Q: What surface does this minibinder cover on its target, a DMP19 family protein from Bacillaceae?

Target: MKPQMKKSDLQDSNEIWNAVITVMTEYEYPSDSIVGNDTYLLYQYYSELESGGHESLFTWFSETIDMMGILQYSGKITALLEKIGAVEYAAIEKKYMIALWEKYNALENGEIEENAFYSILEKVDGEYYQLDGKLDHFLQNHFVEVHQQLIDIIE

Starting binder: MSPKLREVRRKYRRLYLESGATVEEIVELFAADVRRQLPGMSEYDFERAVNFALQHLKKRKEKLEAR

This is the structural model for those sequences.
């Protein structure tokens, strides 16, 4: 069931941004909503990358990634990033996410040394951060486009 | 997002995980530090940064409690 919000609280892009991330924070993934599920995956990717890079994503989303499988998760997030226009971000994940995930798990299992993981991680996170926050723009546009499908707007 | 905002985000994420402070206490400290370190930030960007921190840490709290 979509949360209810007043139209008067959704008047500009900033209010829409804040509203959508509140909804996505409480969102029970997955649901029957394709748009809800897609927006949730995009938001959680953004949230973890902006806060702690790929290691944070893997640490806090390992259950979701394990359930889908890394091939399907990486393909899905890449396609979603391309769909919203974040093609440079999609290219990073297409190139590196599977290998990074494999090394993350190898480190967690004691199979490789820290340097084998963190040297690659720092490179890939560096490529993400060099894009200088452009993802915010693409995600904002997506939120504006879809918020009426995520929120029950009342008068 | 500026490199400095990213550094402040990481600082307070770590503080939340290491301290035992509430989400609300950490977000208050985060907001004050953003004002101090990024004084030229628009009110628009400031409000988004603060709400991002709030929602991110709420999700983190939820996941920690489910463990």
């Amino acid at each position: 069931m979509k949360p209810q919000m007043k139209k008067s609280d959704l008047q500009d892009s900033n209010e829409i941004w804040n509203a959508v991330i509140t909804v996505m924070t409480e969102y029970e993934y997955p649901s029957d909503s394709i748009v809800g599920n897609d927006t949730y995956l995009l938001y959680q990717y953004y949230s973890e990358l902006e806060s702690g890079g790929h290691e944070s994503l893997f640490t806090w989303f390992s259950e979701t990634i394990d359930m889908m499988g890394i091939l399907q998760y990486s393909g899905k997030i890449t396609a979603l990033l391309e769909k919203i226009g974040a093609v440079e971000y999609a290219a990073i994940e297409k190139k590196y996410m599977i290998a990074l995930w494999e090394k993350y798990n190898a480190l967690e299992n004691g199979e490789i040394e820290e340097n084998a993981f963190y040297s690659i991680l720092e490179k890939v996170d560096g490529e993400y951060y060099q894009l200088d926050g452009k993802l915010d723009h693409f995600l904002q546009n997506h939120f504006v486009e879809v918020h009426q499908q995520l929120i029950d707007i009342i008068e | 997002m500026s490199p400095k905002l990213r550094e402040v985000r990481r600082k307070y994420r770590r503080l939340y995980l290491e301290s035992g402070a509430t989400v609300e206490e950490i977000v208050e400290l985060f907001a004050a530090d953003v004002r101090r370190q990024l004084p030229g930030m628009s009110e628009y960007d400031f409000e988004r940064a603060v709400n991002f921190a709030l929602q991110h840490l709420k999700k983190r709290k939820e996941k920690l409690e489910a463990r």

A: It covers a mostly helical surface that mixes small polar, acidic and aromatic side chains, chiefly using its own first and third helices. All structures and outcomes here are computed, with effects drawn from comparing modelled interfaces rather than from measurement.

Q: What does E47I/K59L do to the starting design?

A: It is predicted to be deleterious. In helix 3, Glu47 has no steady contact, while Lys59 hydrogen-bonds to the backbone of target Thr25. Leucine's side chain cannot do that, though the model gives no reliable placement to confirm the cause.

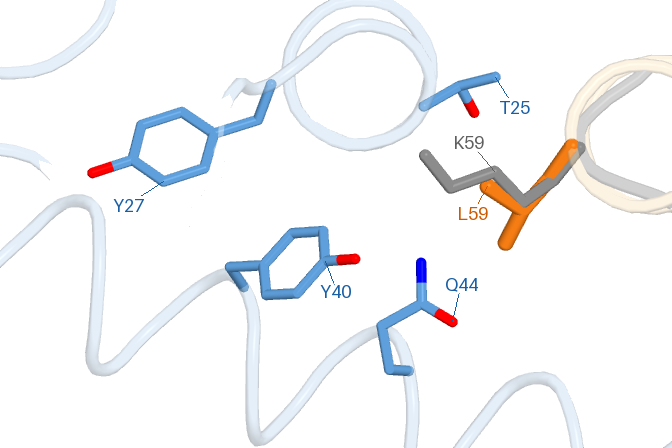
K59L near target Thr25 and Gln44, with the old side chain gray, the new one orange and target residues blue. The close-ups each come from a single predicted structure, whose polar contacts are dashed; only those that persist from model to model count as bonds in the text.

Q: How about M1N/N51K?

A: Predicted binding is weaker, and the pose is uncertain. Met1 normally rests against target Glu50, and Asn51 in helix 3 hydrogen-bonds to target Asn18. Disturbing either could be responsible.

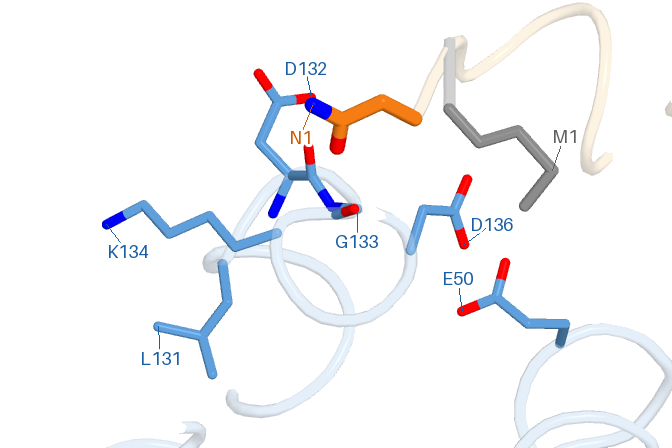
M1N, laid onto the earlier pose, near target Glu50 and Asp136.

Q: And K59N/E62K?

A: This is predicted to be beneficial and becomes the running best. The shorter Asn59 hydrogen-bonds to target Gln44, while Lys62 takes over the backbone bond to target Thr25, which Glu62 only grazed. Unlike glutamate, lysine can donate to a backbone carbonyl, which may help. Binder Arg9 also trades its salt bridge with target Glu50 for packing against Ser51.

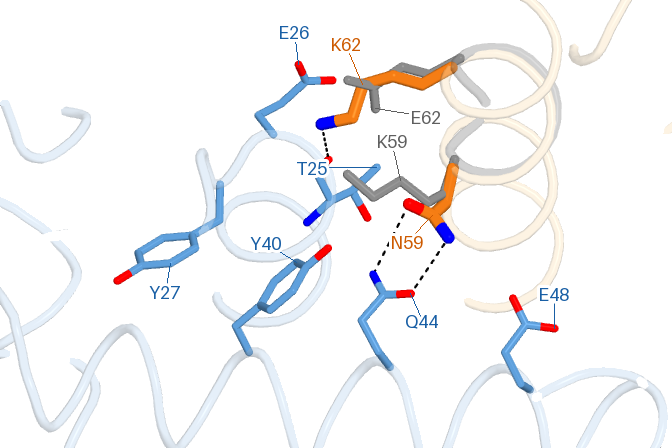
K59N/E62K near target Thr25 and Gln44.

Q: What happens on adding R48L/N59Y?

A: Predicted binding is far weaker, with no dependable pose. Arg48 in helix 3 lies against target Asn14 and Trp17 and hydrogen-bonds to Gln140. Leucine cannot supply that bond, and tyrosine may be too bulky to replace Asn59 beside target Gln44.

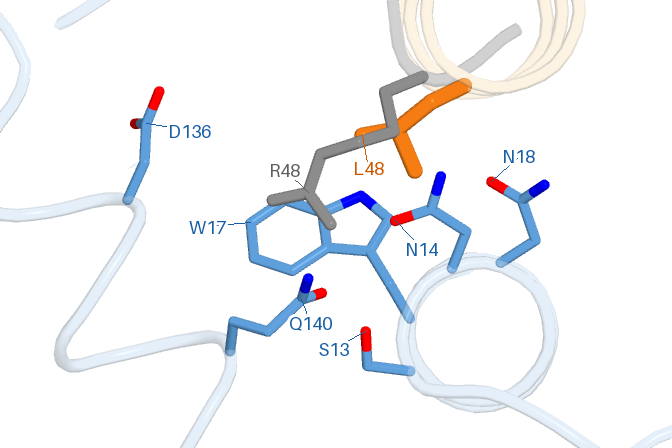
R48L near target Asn14, Trp17 and Gln140.

Q: What about Y44S/R48Q?

A: The pair is predicted to be neutral and is not kept. In helix 3, Ser44 hydrogen-bonds to target Asn14, where tyrosine packed. Gln48 retains target Trp17 but loses Asn14 and Gln140, so a gain may offset a loss.

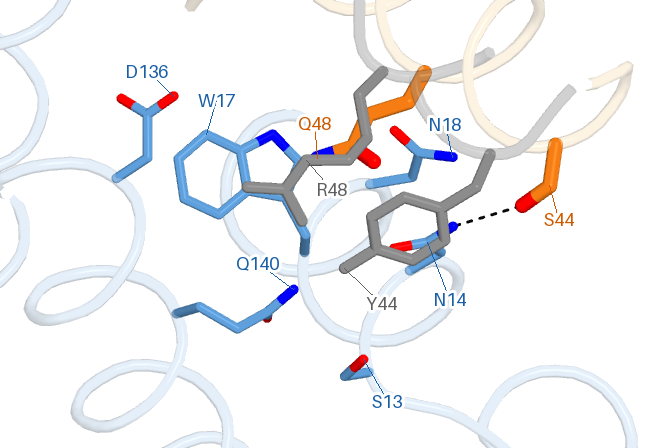
Y44S/R48Q near target Asn14, Trp17 and Gln140.

Q: And R48Q/Q55A?

A: By the model, this variant is much less likely to bind, and its placement is unresolved. Gln55 in helix 3 nestles against target Ile21, Thr22 and Thr25, hydrogen-bonding to both threonines. Alanine lacks that reach and polarity, though losing Arg48 may contribute too.

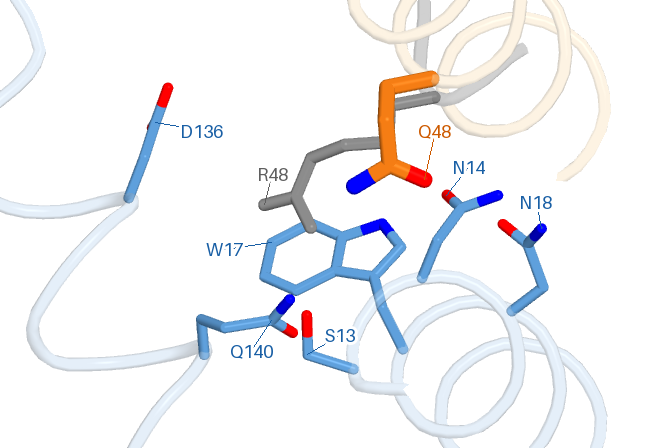
R48Q near target Trp17 and Gln140.

Q: How does E47N/R48Q fare?

A: It is predicted to be strongly deleterious, and no reliable pose emerges. Glu47 only brushes target Asn14 and Asn18, so the contacts do not explain the gap between this variant and Y44S/R48Q.

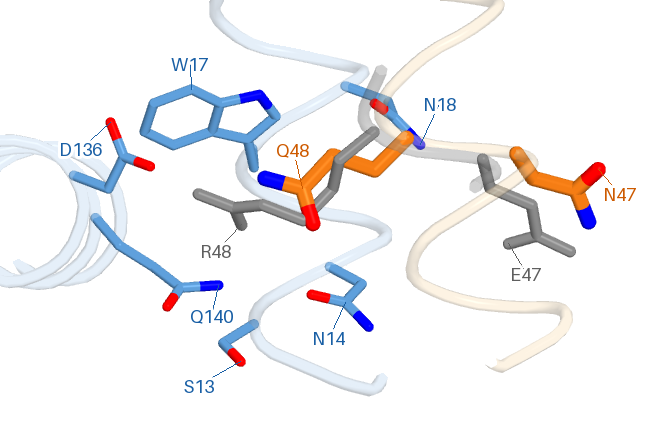
E47N/R48Q near target Asn14, Trp17 and Asn18.

Q: What does Q55N/R67S do?

A: Predicted binding is about unchanged, so the running best stands. Asn55 still meets target Ile21 and hydrogen-bonds to Thr25, suggesting a shorter amide can serve. The terminal Ser67 gives up arginine's contact with target Trp60, while other contacts shift, including a restored salt bridge from binder Arg9 to target Glu50.

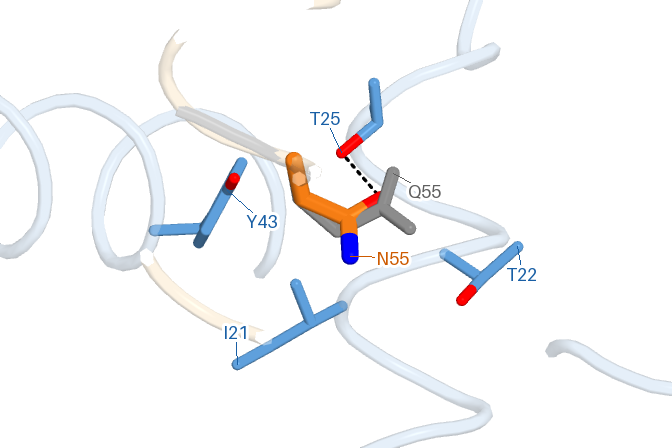
Q55N near target Ile21, Thr22 and Thr25.

Q: And R48Q/N59Q?

A: Predicted binding is much weaker, without a trustworthy pose. The bonds from Arg48 to target Gln140 and from Asn59 to target Gln44 are both at stake. Gln59 preserves the amide, but its extra length may misplace it.

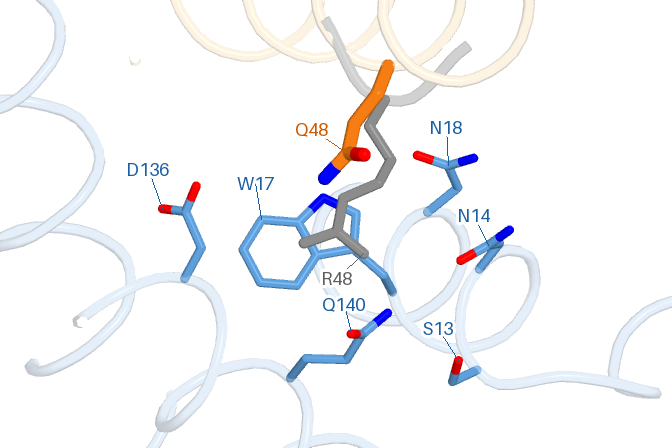
R48Q beside target Asn14, Trp17 and Gln140.

Q: What about E47L/Q55I?

A: The model finds binding far less likely and cannot settle the pose. Both mutations put hydrocarbon beside polar target groups, and isoleucine cannot reproduce the bonds from Gln55 to target Thr22 and Thr25, a plausible cost.

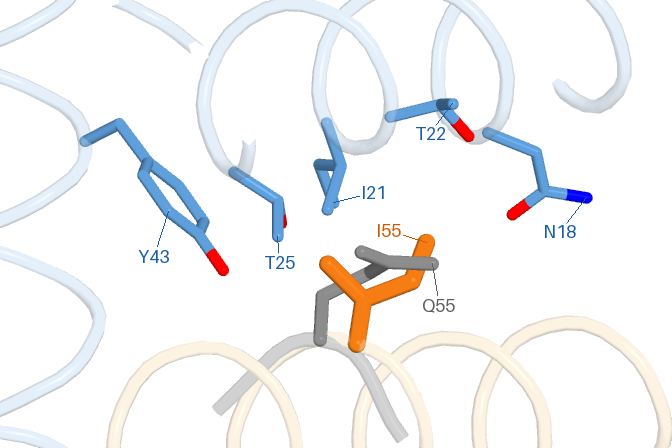
Q55I near target Ile21, Thr22 and Thr25.

Q: How does Q55L/R67Y compare?

A: It is predicted to be strongly deleterious. Leu55 still touches target Ile21 and Thr22 but bonds to neither threonine, and Tyr67 leaves target Trp60. Since Q55N/R67S tolerates losing that tryptophan contact, the missing amide at position 55 is the likelier cause.

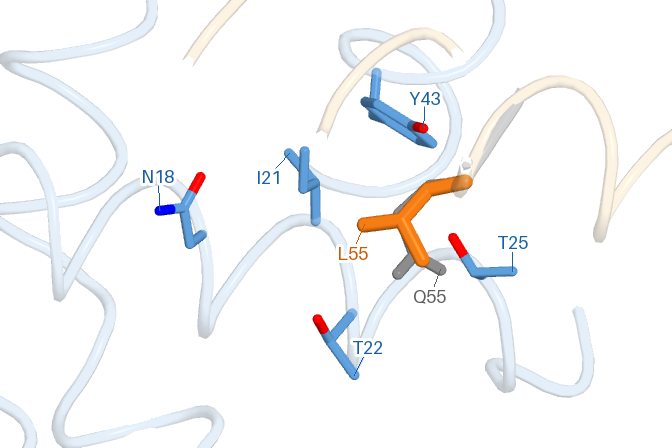
Q55L near target Ile21, Thr22 and Thr25.

Q: And R48Y/R60Y?

A: Predicted binding is far weaker, despite new contacts from helix 1. Tyr48 keeps only target Trp17. In helix 3, Tyr60 stays against target Trp60, but replaces arginine's salt bridge to Glu48 with a hydrogen bond and loses Ser56. Removing two positive charges from beside an acidic surface may be the cost.

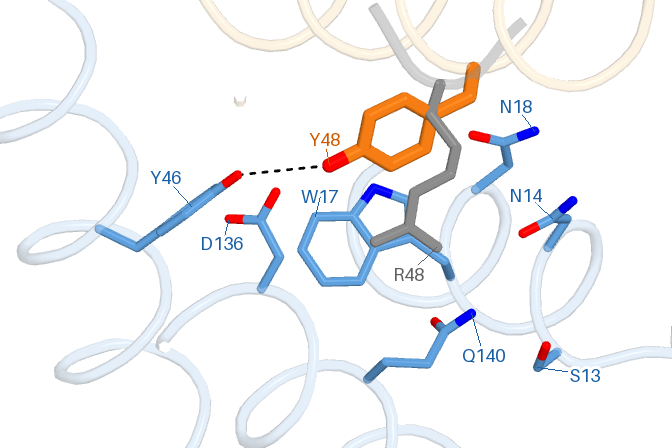
R48Y near target Trp17, Asp136 and Gln140.

Q: What follows from Y44F/R48P?

A: This variant is less likely to bind, by the model. Both new residues touch target Asn14, and binder Glu47 gains a bond to target Asn18, but position 48 loses target Trp17 and Gln140. Proline may also strain the helix.

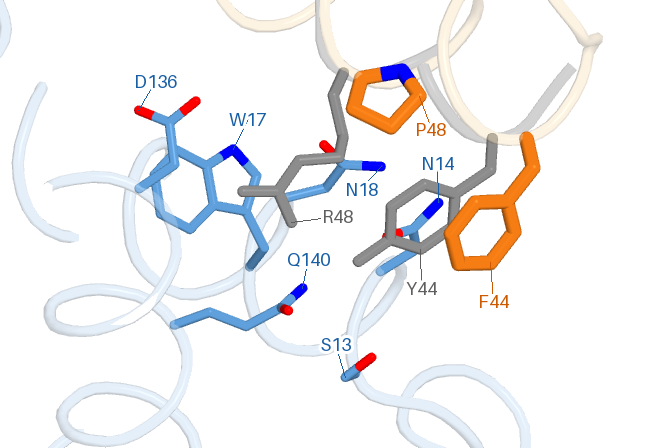
Y44F/R48P near target Asn14 and Trp17.

Q: What about R6K/K58R?

A: The pair is predicted to be deleterious. Arg6 in helix 1 lies against target Tyr129 and forms a salt bridge with Asp132, whereas lysine only skims Tyr129. Arg58 in helix 3 gains a salt bridge to target Glu26, apparently too little to offset this and other losses, including the bond from binder Arg60 to target Ser56.

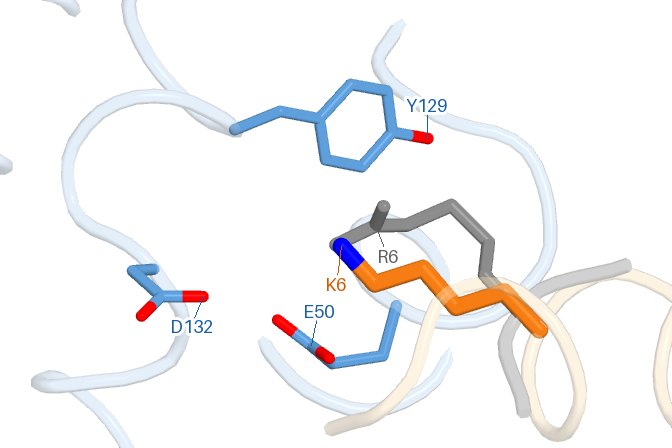
R6K near target Tyr129 and Asp132.

Q: And R6S/R9K?

A: Predicted binding is much weaker, and the placement is uncertain. Serine is probably too short to reach target Tyr129 and Asp132, while lysine may not fit against target Ser51 as Arg9 does.

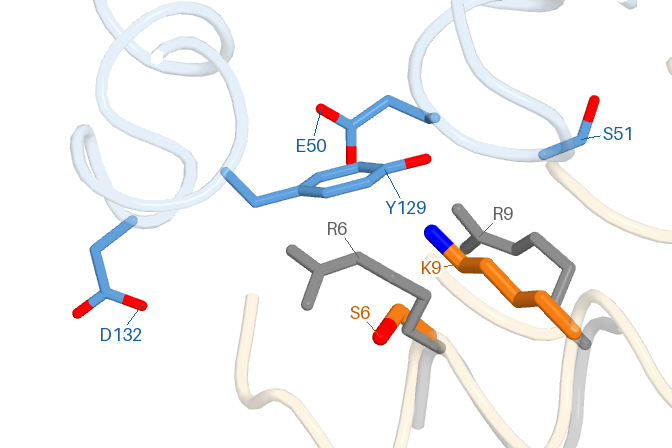
R6S/R9K near target Ser51, Tyr129 and Asp132.

Q: How does R10Q/Y44G fare?

A: Predicted binding is stronger, making this the running best. In helix 1, Arg10 hardly reaches target Ser51 and Tyr129, but Gln10 packs against the former and hydrogen-bonds to the latter. Binder Arg9 regains its salt bridge to target Glu50. Gly44 gives up most contact with target Asn14, so the gain plausibly comes from helix 1, though neither mutation is isolated.

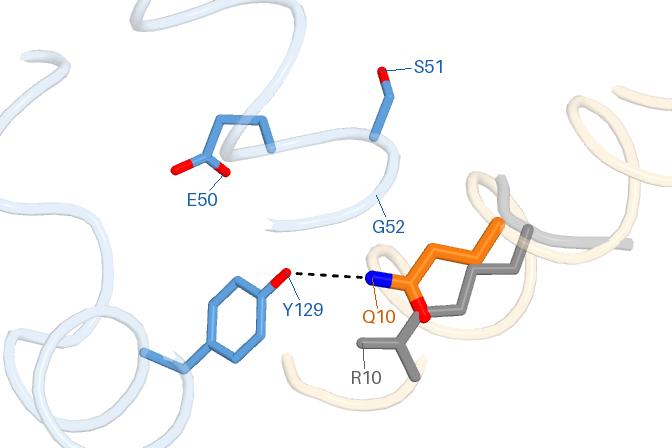
R10Q near target Ser51 and Tyr129.

Q: What does adding R6W/R48I do?

A: It is predicted to be strongly deleterious. Trp6 makes only glancing contact with target Glu50 and Tyr129, and binder Met1 and Arg9 lose Glu50. Ile48 still sits against target Asn14 and Trp17 but forfeits hydrogen bonds to Asn14 and Gln140. Hydrophobic bulk seems a poor substitute for these arginines.

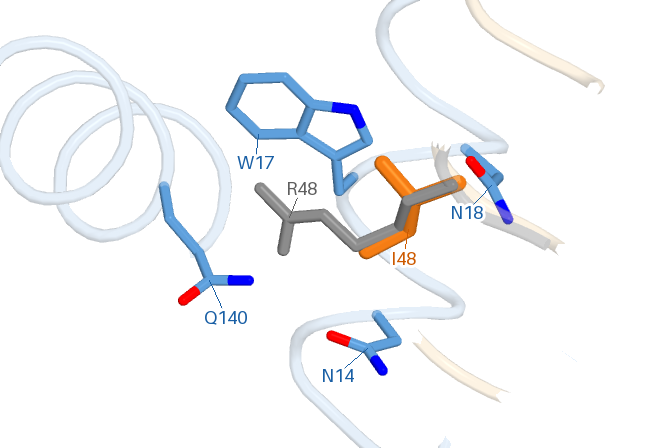
R48I near target Asn14, Trp17 and Gln140.

Q: And N51R/Q55W?

A: Binding is far less likely by the model, which finds no convincing pose. Asn51 bonds to target Asn18, and Gln55 to target Thr22 and Thr25. Larger replacements probably crowd this close polar fit.

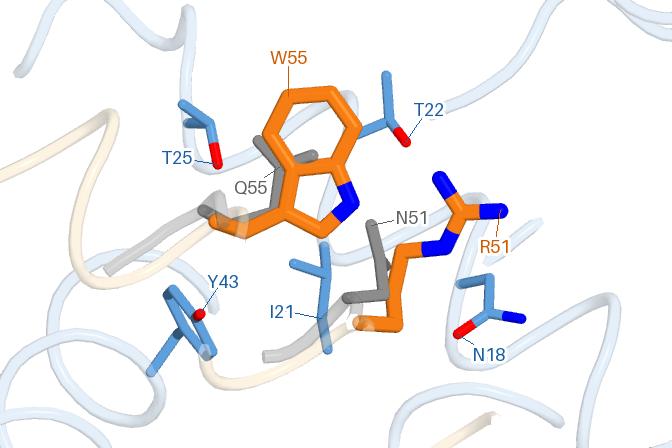
N51R/Q55W near target Asn18, Thr22 and Thr25.

Q: What about R9F/R60K?

A: Predicted binding is far stronger, and both mutations are kept. Phe9 exchanges a salt bridge to target Glu50 for packing against Ser51. Lys60 preserves the salt bridge to target Glu48 and the contact with Trp60, but releases Ser56. Binder Arg13 now bonds to both serines, and Arg6 settles against target Glu50, although Asn59 loses target Gln44. This rearrangement may explain the gain, which belongs to the pair.

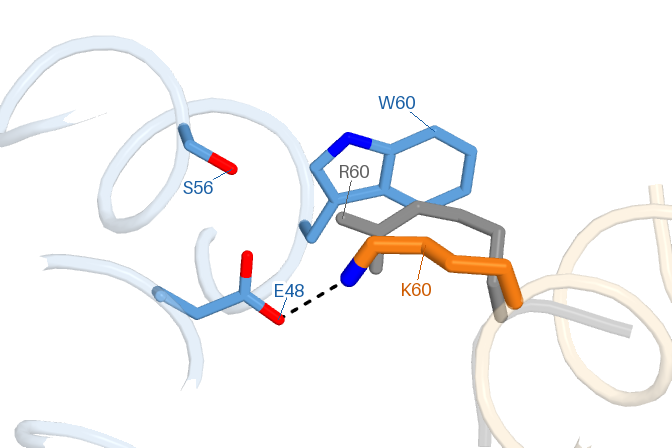
R60K near target Glu48, Ser56 and Trp60.

Q: Which design ranks best overall?

A: The one carrying R9F/R10Q/Y44G/K59N/R60K/E62K, with a confidently modelled interface and far stronger predicted binding than the start.

Final binder: MSPKLREVFQKYRRLYLESGATVEEIVELFAADVRRQLPGMSEGDFERAVNFALQHLKNKKKKLEAR

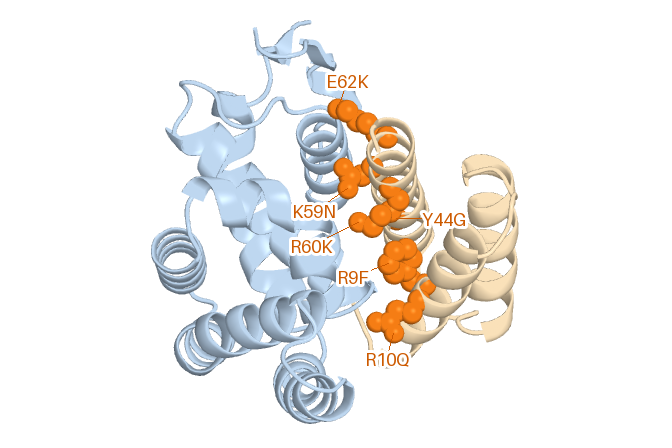
The final complex, with the target pale blue, the binder pale orange and side chains that differ from the start as orange spheres.

Q: What does this target want from a binder?

A: Along helix 3, the predictions favor side chains that both pack and hydrogen-bond: Arg48 against target Asn14, Trp17 and Gln140, with a salt bridge to Asp136; Asn51 at target Asn18; and an amide at position 55 for target Thr25. They also favor a positive charge at position 60, facing target Glu48. Binder Phe52 covers target Ile21, Tyr43 and Tyr46, His56 bonds to target Ser47, and Lys63 and Leu64 rest on target Trp60, though no variant tests these four.

In helix 1, the favored combination is Arg6, Phe9, Gln10 and Arg13, which brings charge, aromatic packing and hydrogen bonds to target Glu50, Ser51, Ser56 and Tyr129. Binder position 44 can be small.

Variants with hydrophobic replacements at binder positions 47, 48, 55 or 59, long basic residues at 51, or any tested substitute for Arg6 all have weaker predicted binding. Because the mutations come in pairs, these cautions are inferences, best supported at positions 48 and 55.